The target is UPF0147 protein DRO07_01565, from Archaea.

Target sequence: MDEKIKKELKEALEIMQEIIDDRAVPRNIRKVVSDALEKINKGKPTTVDCSMAIYLLDDISNDINMPAYTRTSIWTAISRLESVKEHIKELE

Starting nanobody (VHH) binder, numbered sequentially along the chain: EVQLVESGGGVVQPGGSLRLSCAASGFTLRLYAMAWYRQAAGIERELIASIEIFGDLKYVDSVKGRFTISRDNSENTMYLQMNSLRAEDTGLYYCARLREASYTALYWGQGTLVTVSS

Predicted complex (target, then binder):
Amino acid sequence: MDEKIKKELKEALEIMQEIIDDRAVPRNIRKVVSDALEKINKGKPTTVDCSMAIYLLDDISNDINMPAYTRTSIWTAISRLESVKEHIKELE
Amino acid sequence: EVQLVESGGGVVQPGGSLRLSCAASGFTLRLYAMAWYRQAAGIERELIASIEIFGDLKYVDSVKGRFTISRDNSENTMYLQMNSLRAEDTGLYYCARLREASYTALYWGQGTLVTVSS
């Protein structure tokens, strides 16, 4: 895996791991974030994998029970994954 | 609620083998970087093997070719297969969940003792 892509993926994963560990975040939201993380937690994630993770995160980003700081974190994770997608395309 | 429980330590002769287990609860093991550390008497804990969340395996030179880290996601358990054991492998073995960015241990088990002696 390209080092720039790997670094950006690790940044996105760390954000998602923090959400999953955060007990102030409702369980349904933590579950969806865990599912999104699993889409990209592989040796060579594709742009489809990233798009599936982004879709899952975007789907919950408007949940009214989500703490405001968690919504910001989700948007940041989405932004990182969009950048990863673009960098993968540049190498192909 | 995050807990790590090591088992499988014991007394073994040089050249022998042991398999350590690290049972995880309170989190899904495969979502995090995980590691084995060992601590000999009077020495700081030393990271000896790790499995990264993307599946990369890393070993320190002193255990390469003798130790194998693995995991069983259906049992939420990580393993360390230790072959060709030497006296210098004697120590307390810990499993740990690592912070992704710094590779520093965030959670530890209580440890399991491995003694290699004739």

The structures and binding outcomes here are all predictions, with no experimental measurements behind them.

## Arg97Tyr/Tyr103Asp

If Arg97Tyr/Tyr103Asp were made in CDR3 of the starting design, would binding suffer?

Yes, predicted binding suffers. Beforehand, binder Arg97 forms a salt bridge with target Asp21, while binder Tyr103 only grazes target Lys10. The variant cannot be placed reliably on the target. Losing the charge pair is a plausible cause, but the effects of the two mutations cannot be separated.

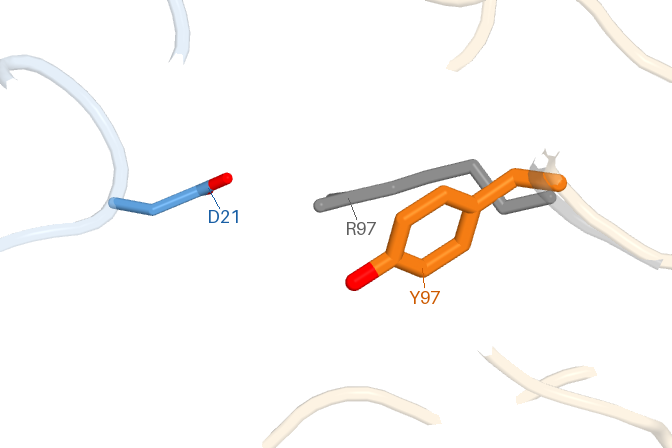
Arg97Tyr is overlaid on the earlier pose, with the old side chain gray, the new one orange and target Asp21 blue. Each close-up shows one of several predicted models, with close polar atoms joined by dashes; some don't hold up in repeat predictions, and the text doesn't count them.

## Tyr103Arg

Does Tyr103Arg weaken or strengthen the association with the target?

It greatly weakens the predicted association, and no dependable binding geometry emerges. The tyrosine's marginal contact seems too small to explain this. Arginine may instead bring an unwelcome positive charge near target Lys10.

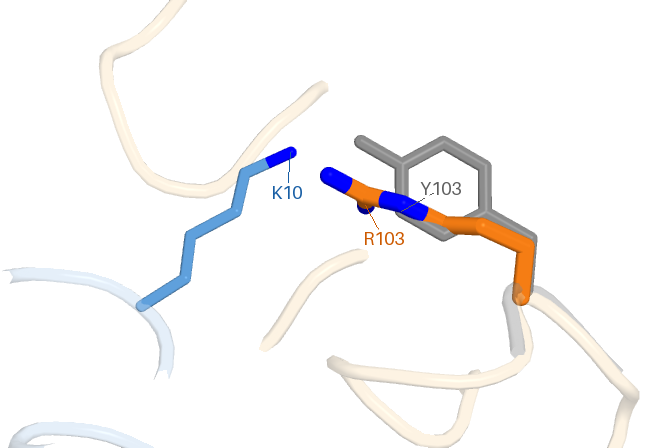
Tyr103Arg is overlaid on the earlier pose beside target Lys10.

## Gly26Glu/Ala101Thr

Does the Gly26Glu/Ala101Thr variant outperform the starting design at binding?

Yes, it is predicted to, and it becomes the current lead. In CDR1, Gly26 hardly reaches target Arg23, a loop residue, whereas glutamate forms a salt bridge with it. In CDR3, Ala101 only brushes target Glu14. Threonine, with an added methyl and hydroxyl, rests against Glu11 and Glu14 on the target helix and hydrogen-bonds to Glu14 through both side-chain and backbone contacts.

Neighboring binder Glu100 also gains a backbone hydrogen bond to target Glu14, plus packing and a hydrogen bond with target Gln17. Either mutation, or both, could account for the improvement.

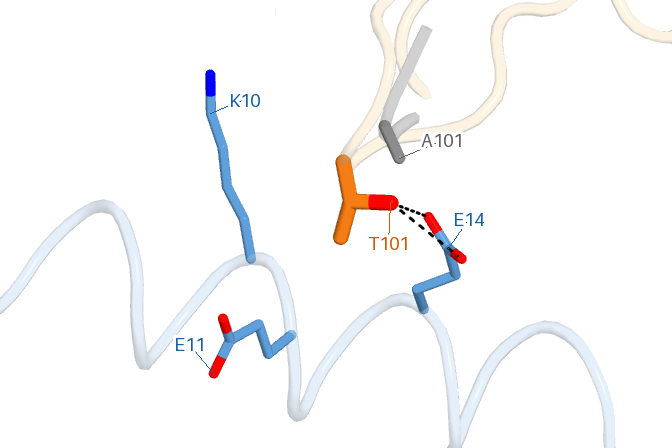
Ala101Thr is shown with target Lys10, Glu11 and Glu14.

## Arg99Asn

Should Arg99Asn be considered a downgrade from the current lead?

Yes, a large predicted downgrade. Arg99, in CDR3, lies against target Glu14 and forms salt bridges with it and target Glu18. Asparagine is shorter and neutral, so it probably cannot serve this acidic stretch of helix, and the variant has no convincing bound arrangement.

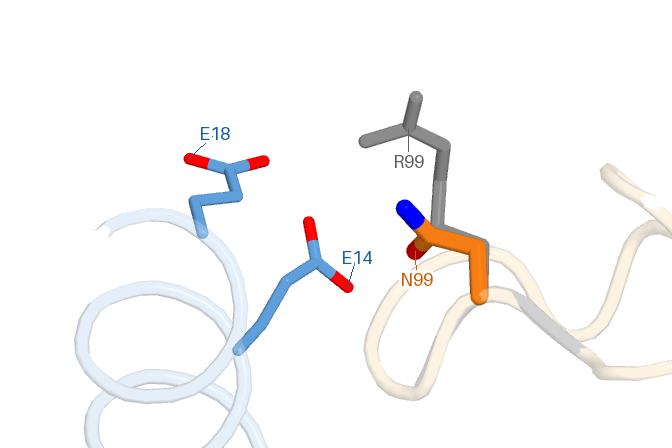
Arg99Asn is superimposed on the earlier pose near target Glu14 and Glu18.

## Ile53Leu

If Ile53Leu were made in CDR2, would binding suffer?

No, predicted binding improves greatly, and the mutation joins the current lead. Both side chains pack against target Leu13 and Asn41, so the visible differences lie next door. Binder Phe54 gains packing and a backbone hydrogen bond with target Asn41, while binder Glu52 loses its salt bridge to target Lys6. Leucine branches farther from the backbone than isoleucine, which may let the loop settle more snugly.

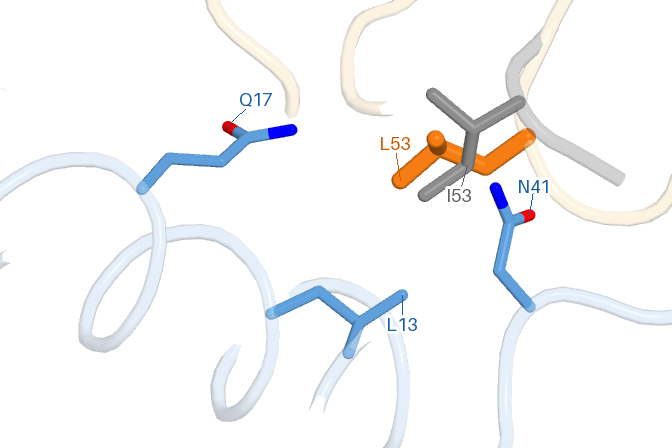
Ile53Leu is shown with target Leu13, Gln17 and Asn41.

## Arg99Leu

Does Arg99Leu weaken or strengthen the binder's hold on the target?

It sharply weakens the modelled hold, leaving the binder's placement uncertain. Leucine offers hydrophobic bulk but cannot reproduce arginine's salt bridges to target Glu14 and Glu18. Together with the asparagine result, this suggests that the position needs positive charge on a long side chain.

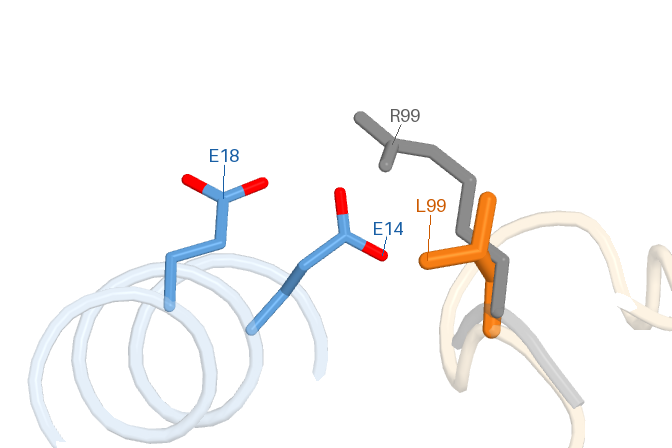
Arg99Leu is laid over the earlier pose beside target Glu14 and Glu18.

## Tyr32Ala

Does the Tyr32Ala variant outperform the current lead?

No, it is predicted to bind far less well. Tyr32, in CDR1, lies against target Gln17 and Asp21 and hydrogen-bonds to Asp21. Alanine keeps only a faint touch on Gln17.

Elsewhere, target Asn41 loses its backbone hydrogen bond with binder Arg30 and its packing with binder Leu53, and the salt bridge from binder Arg99 to target Glu14 disappears. New contacts from binder Arg97 to target Gln17 and binder Glu100 to target Lys10 apparently cannot compensate.

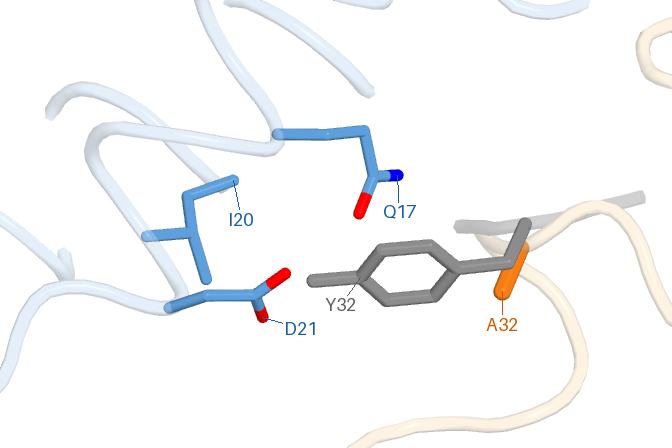
Tyr32Ala is shown with target Gln17, Ile20 and Asp21.

## Tyr32Trp

Would Tyr32Trp count as a downgrade from the current lead?

Yes, it is a predicted downgrade. Tryptophan preserves the packing against target Gln17 and Asp21 but loses the hydrogen bond. Binder Leu53 loses contact with target Asn41, and binder Glu100 trades hydrogen bonds to target Glu14 and Gln17 for packing and a salt bridge with target Lys10. The penalty is milder than with alanine, suggesting that tyrosine's ring and hydroxyl both contribute.

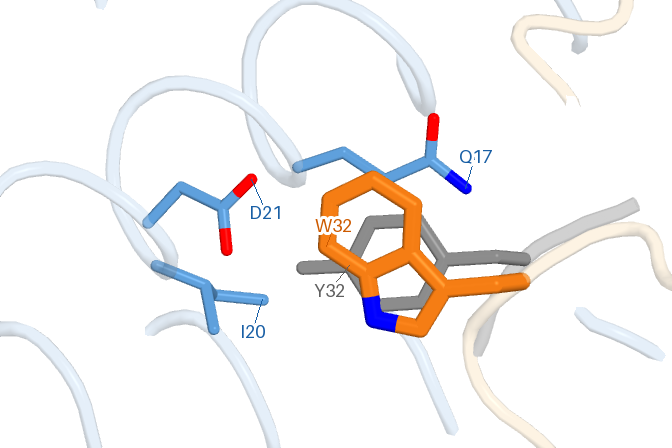
Tyr32Trp appears beside target Gln17, Ile20 and Asp21.

## Asp56Gly

If Asp56Gly were introduced, would binding suffer?

Yes, predicted binding suffers badly, and no trustworthy complex results. Asp56, in CDR2, forms a salt bridge with target Lys6, which no longer pairs with binder Glu52 in the current lead. Glycine probably leaves that lysine without an acidic partner and may also loosen the loop.

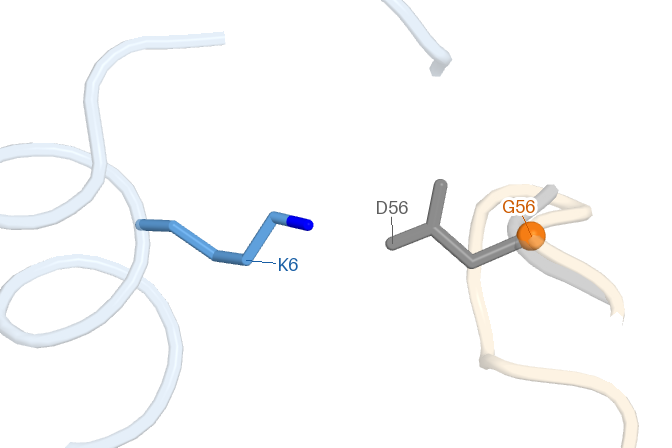
Asp56Gly is overlaid on the earlier pose next to target Lys6.

## Leu53Val/Thr101Leu

Does Leu53Val/Thr101Leu weaken or strengthen the association?

It greatly weakens the computed association. Valine still meets target Leu13 and Asn41, but binder Phe54 loses its packing against target Lys10 and Asn41 and its backbone hydrogen bond to Asn41. Binder Glu52 regains its salt bridge to target Lys6. This resembles the arrangement with isoleucine, which also branches close to the backbone.

Binder Leu101 adds packing against target Lys10 but gives up threonine's side-chain hydrogen bond to target Glu14. Neither mutation can be blamed alone.

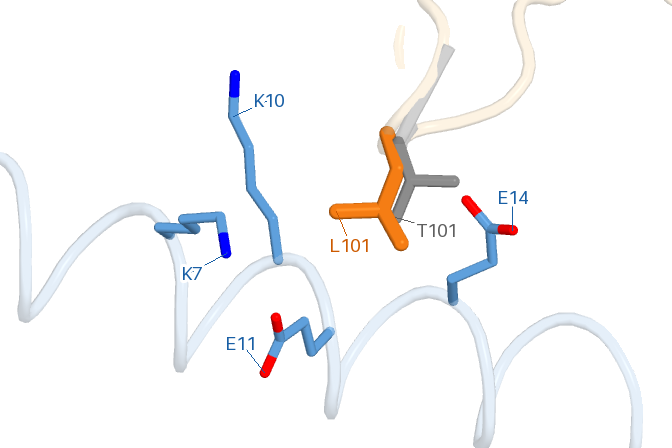
Thr101Leu is shown with target Lys7, Lys10, Glu11 and Glu14.

## Tyr103Gly

Does the Tyr103Gly variant outperform the current lead at binding?

Yes, it does in the prediction, and the mutation is carried forward. Neither residue keeps a consistent contact with the target here. Binder Glu100 gains packing against target Lys10 and loses its contacts with target Gln17, which does not clearly explain the gain. Glycine may give CDR3 room to adjust without adding charge, as the earlier aspartate and arginine do.

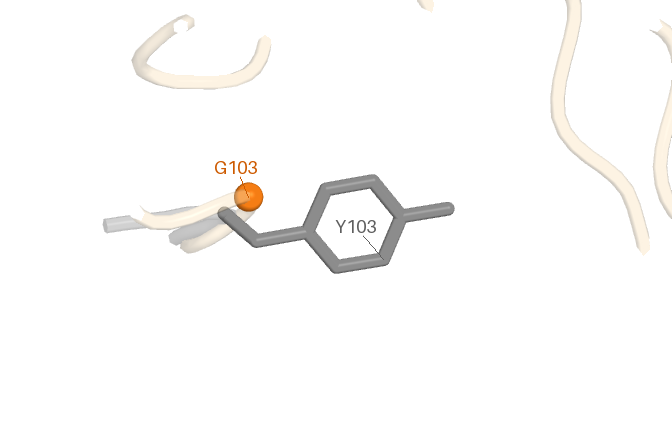
Tyr103Gly is shown with no target residue near enough to draw.

## Phe54Ser

Should Phe54Ser be regarded as a downgrade from the current lead?

Yes, a severe predicted one. Phe54, in CDR2, nestles among target Met1, Lys6, Leu9, Lys10, Leu13, Asn41 and Lys42, where hydrophobic side chains and the hydrocarbon stems of lysines suit an aromatic ring. Small, polar serine probably leaves this space unfilled, and the variant finds no reliable fit.

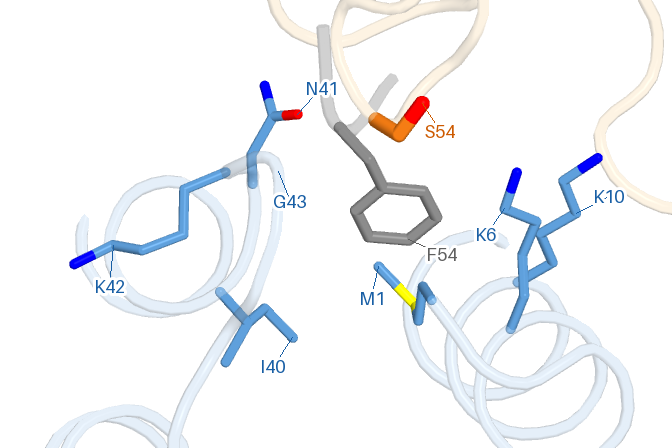
Phe54Ser is overlaid on the earlier pose among target residues including Met1, Lys6, Lys10 and Asn41.

## Leu53Tyr/Phe54Arg

If Leu53Tyr/Phe54Arg were made, would binding suffer?

Yes, binding is expected to suffer heavily, and the new contacts cannot be established. Tyrosine may crowd the spot where leucine meets target Leu13 and Asn41, while arginine would bring positive charge among the target lysines that surround the phenylalanine. Either could be responsible.

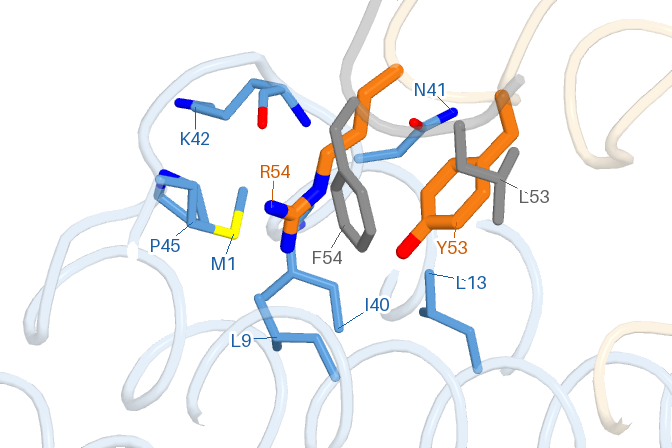
Leu53Tyr/Phe54Arg is superimposed on the earlier pose near target residues including Met1, Leu9, Leu13, Asn41 and Lys42.

## Glu26Tyr/Glu100Lys

Does Glu26Tyr/Glu100Lys weaken or strengthen binding?

It weakens predicted binding by a wide margin, with no credible docked structure. Tyrosine cannot keep the salt bridge from binder Glu26 to target Arg23. Binder Glu100 sits against target Lys10 and Glu14, so a lysine there might be repelled by Lys10. The variant does not reveal which change matters more.

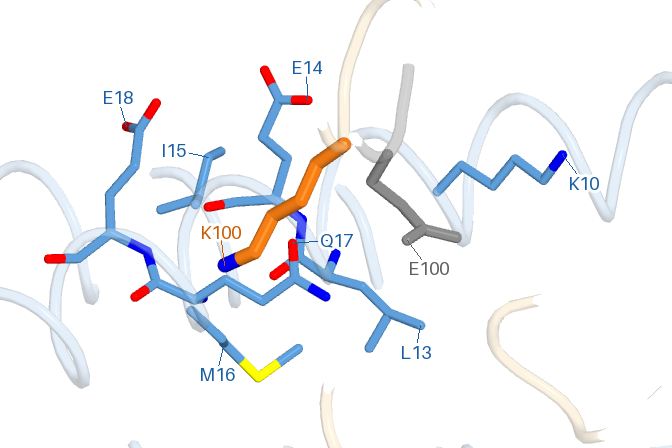
Glu100Lys is laid over the earlier pose beside target residues including Lys10, Glu14, Gln17 and Glu18.

## Thr101Asn

Does the Thr101Asn variant outperform the current lead?

No, its predicted binding falls far short. Asparagine still touches and hydrogen-bonds to target Glu14, but loses the packing against target Glu11. Binder positions 100 and 101 both lose their backbone hydrogen bonds to Glu14, although Glu100 gains a salt bridge with target Lys10. Polarity alone seems insufficient, and threonine's shape may help seat the loop.

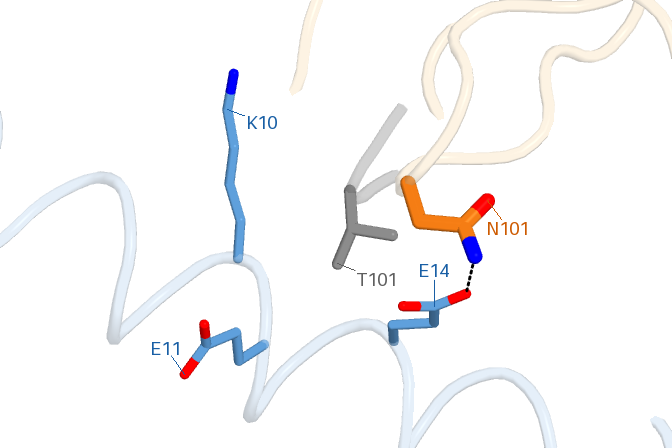
Thr101Asn is shown with target Lys10, Glu11 and Glu14.

## Thr101His

Is Thr101His a downgrade from the current lead?

Yes, it is a predicted downgrade, though a smaller one than asparagine. Histidine retains threonine's side-chain and backbone hydrogen bonding to target Glu14, which may soften the loss, but it no longer packs against target Glu11. Glu14 also loses its salt bridge with binder Arg99 and its backbone hydrogen bond with binder Glu100, while binder Leu53 loses contact with target Asn41.

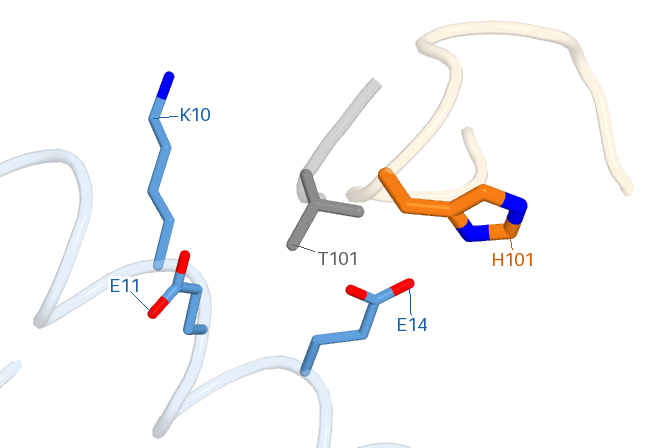
Thr101His appears beside target Lys10, Glu11 and Glu14.

## Arg99Asn/Glu100Gln

If Arg99Asn/Glu100Gln were made, would binding suffer?

Yes, predicted binding drops steeply. Binder position 99 goes from packing and a salt bridge with target Glu14 to no lasting contact. Binder Gln100 only skims target Lys10 and Gln17, without glutamate's backbone hydrogen bond to Glu14. Binder Glu26, Leu53 and Thr101 also lose contacts. Arg99Asn is already very damaging alone in an earlier lead, so the cost of Glu100Gln remains unclear.

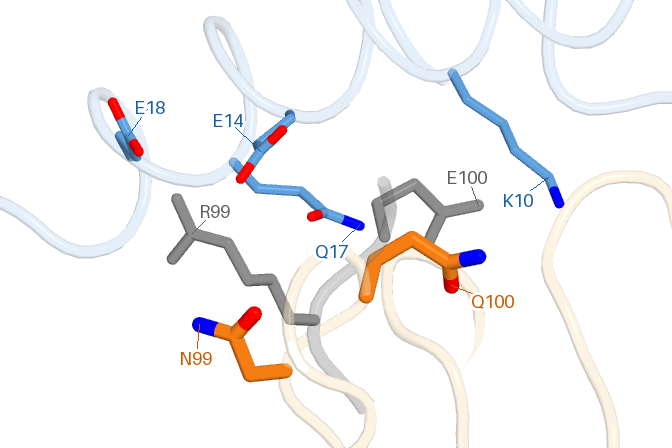
Arg99Asn/Glu100Gln is shown with target Lys10, Glu14, Gln17 and Glu18.

## Which design ranks highest?

The best design carries Gly26Glu/Ile53Leu/Ala101Thr/Tyr103Gly. It is predicted to bind far better than the starting design, and its interface is modelled with confidence.

Its sequence: EVQLVESGGGVVQPGGSLRLSCAASEFTLRLYAMAWYRQAAGIERELIASIELFGDLKYVDSVKGRFTISRDNSENTMYLQMNSLRAEDTGLYYCARLRETSGTALYWGQGTLVTVSS

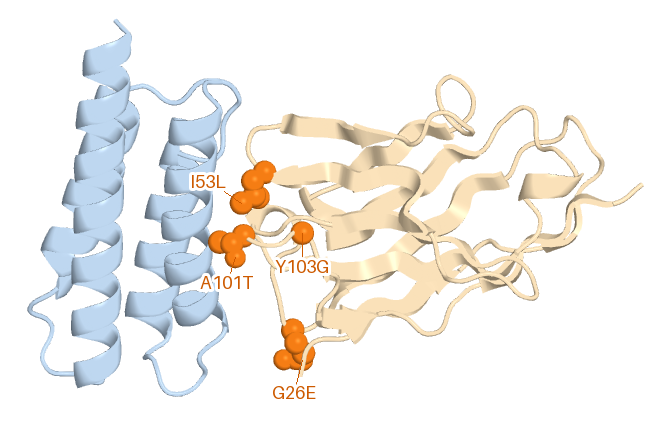
The whole final complex shows the target in pale blue and the binder in pale orange, with side chains that differ from the start as orange spheres.

## What does this target want from a binder?

The predictions favor a hydrophobic CDR2 anchor, with Leu53 against target Leu13 and Asn41 and the Phe54 ring filling the adjacent lysine-rimmed patch. They also favor complementary charges: acidic binder residues at 26 and 56 for target Arg23 and Lys6, and arginines at 97 and 99 for target Asp21 and Glu14. The evidence is firmest for 56 and 99, which are each changed alone.

Binder Tyr32 and Thr101 are preferred where packing and hydrogen bonding come together, at target Asp21 and Glu14 respectively, with binder Glu100 supporting the latter site. Binder Arg30 and Leu31 contact the target helix around Glu38 but are never varied. At binder position 103, glycine fares best among the residues tried.

The predictions argue against shrinking the binder's rings at 32 or 54, neutralizing 56 or 99, branching near the backbone at 53, placing arginine at 103, or exchanging Tyr32 or Thr101 for larger side chains.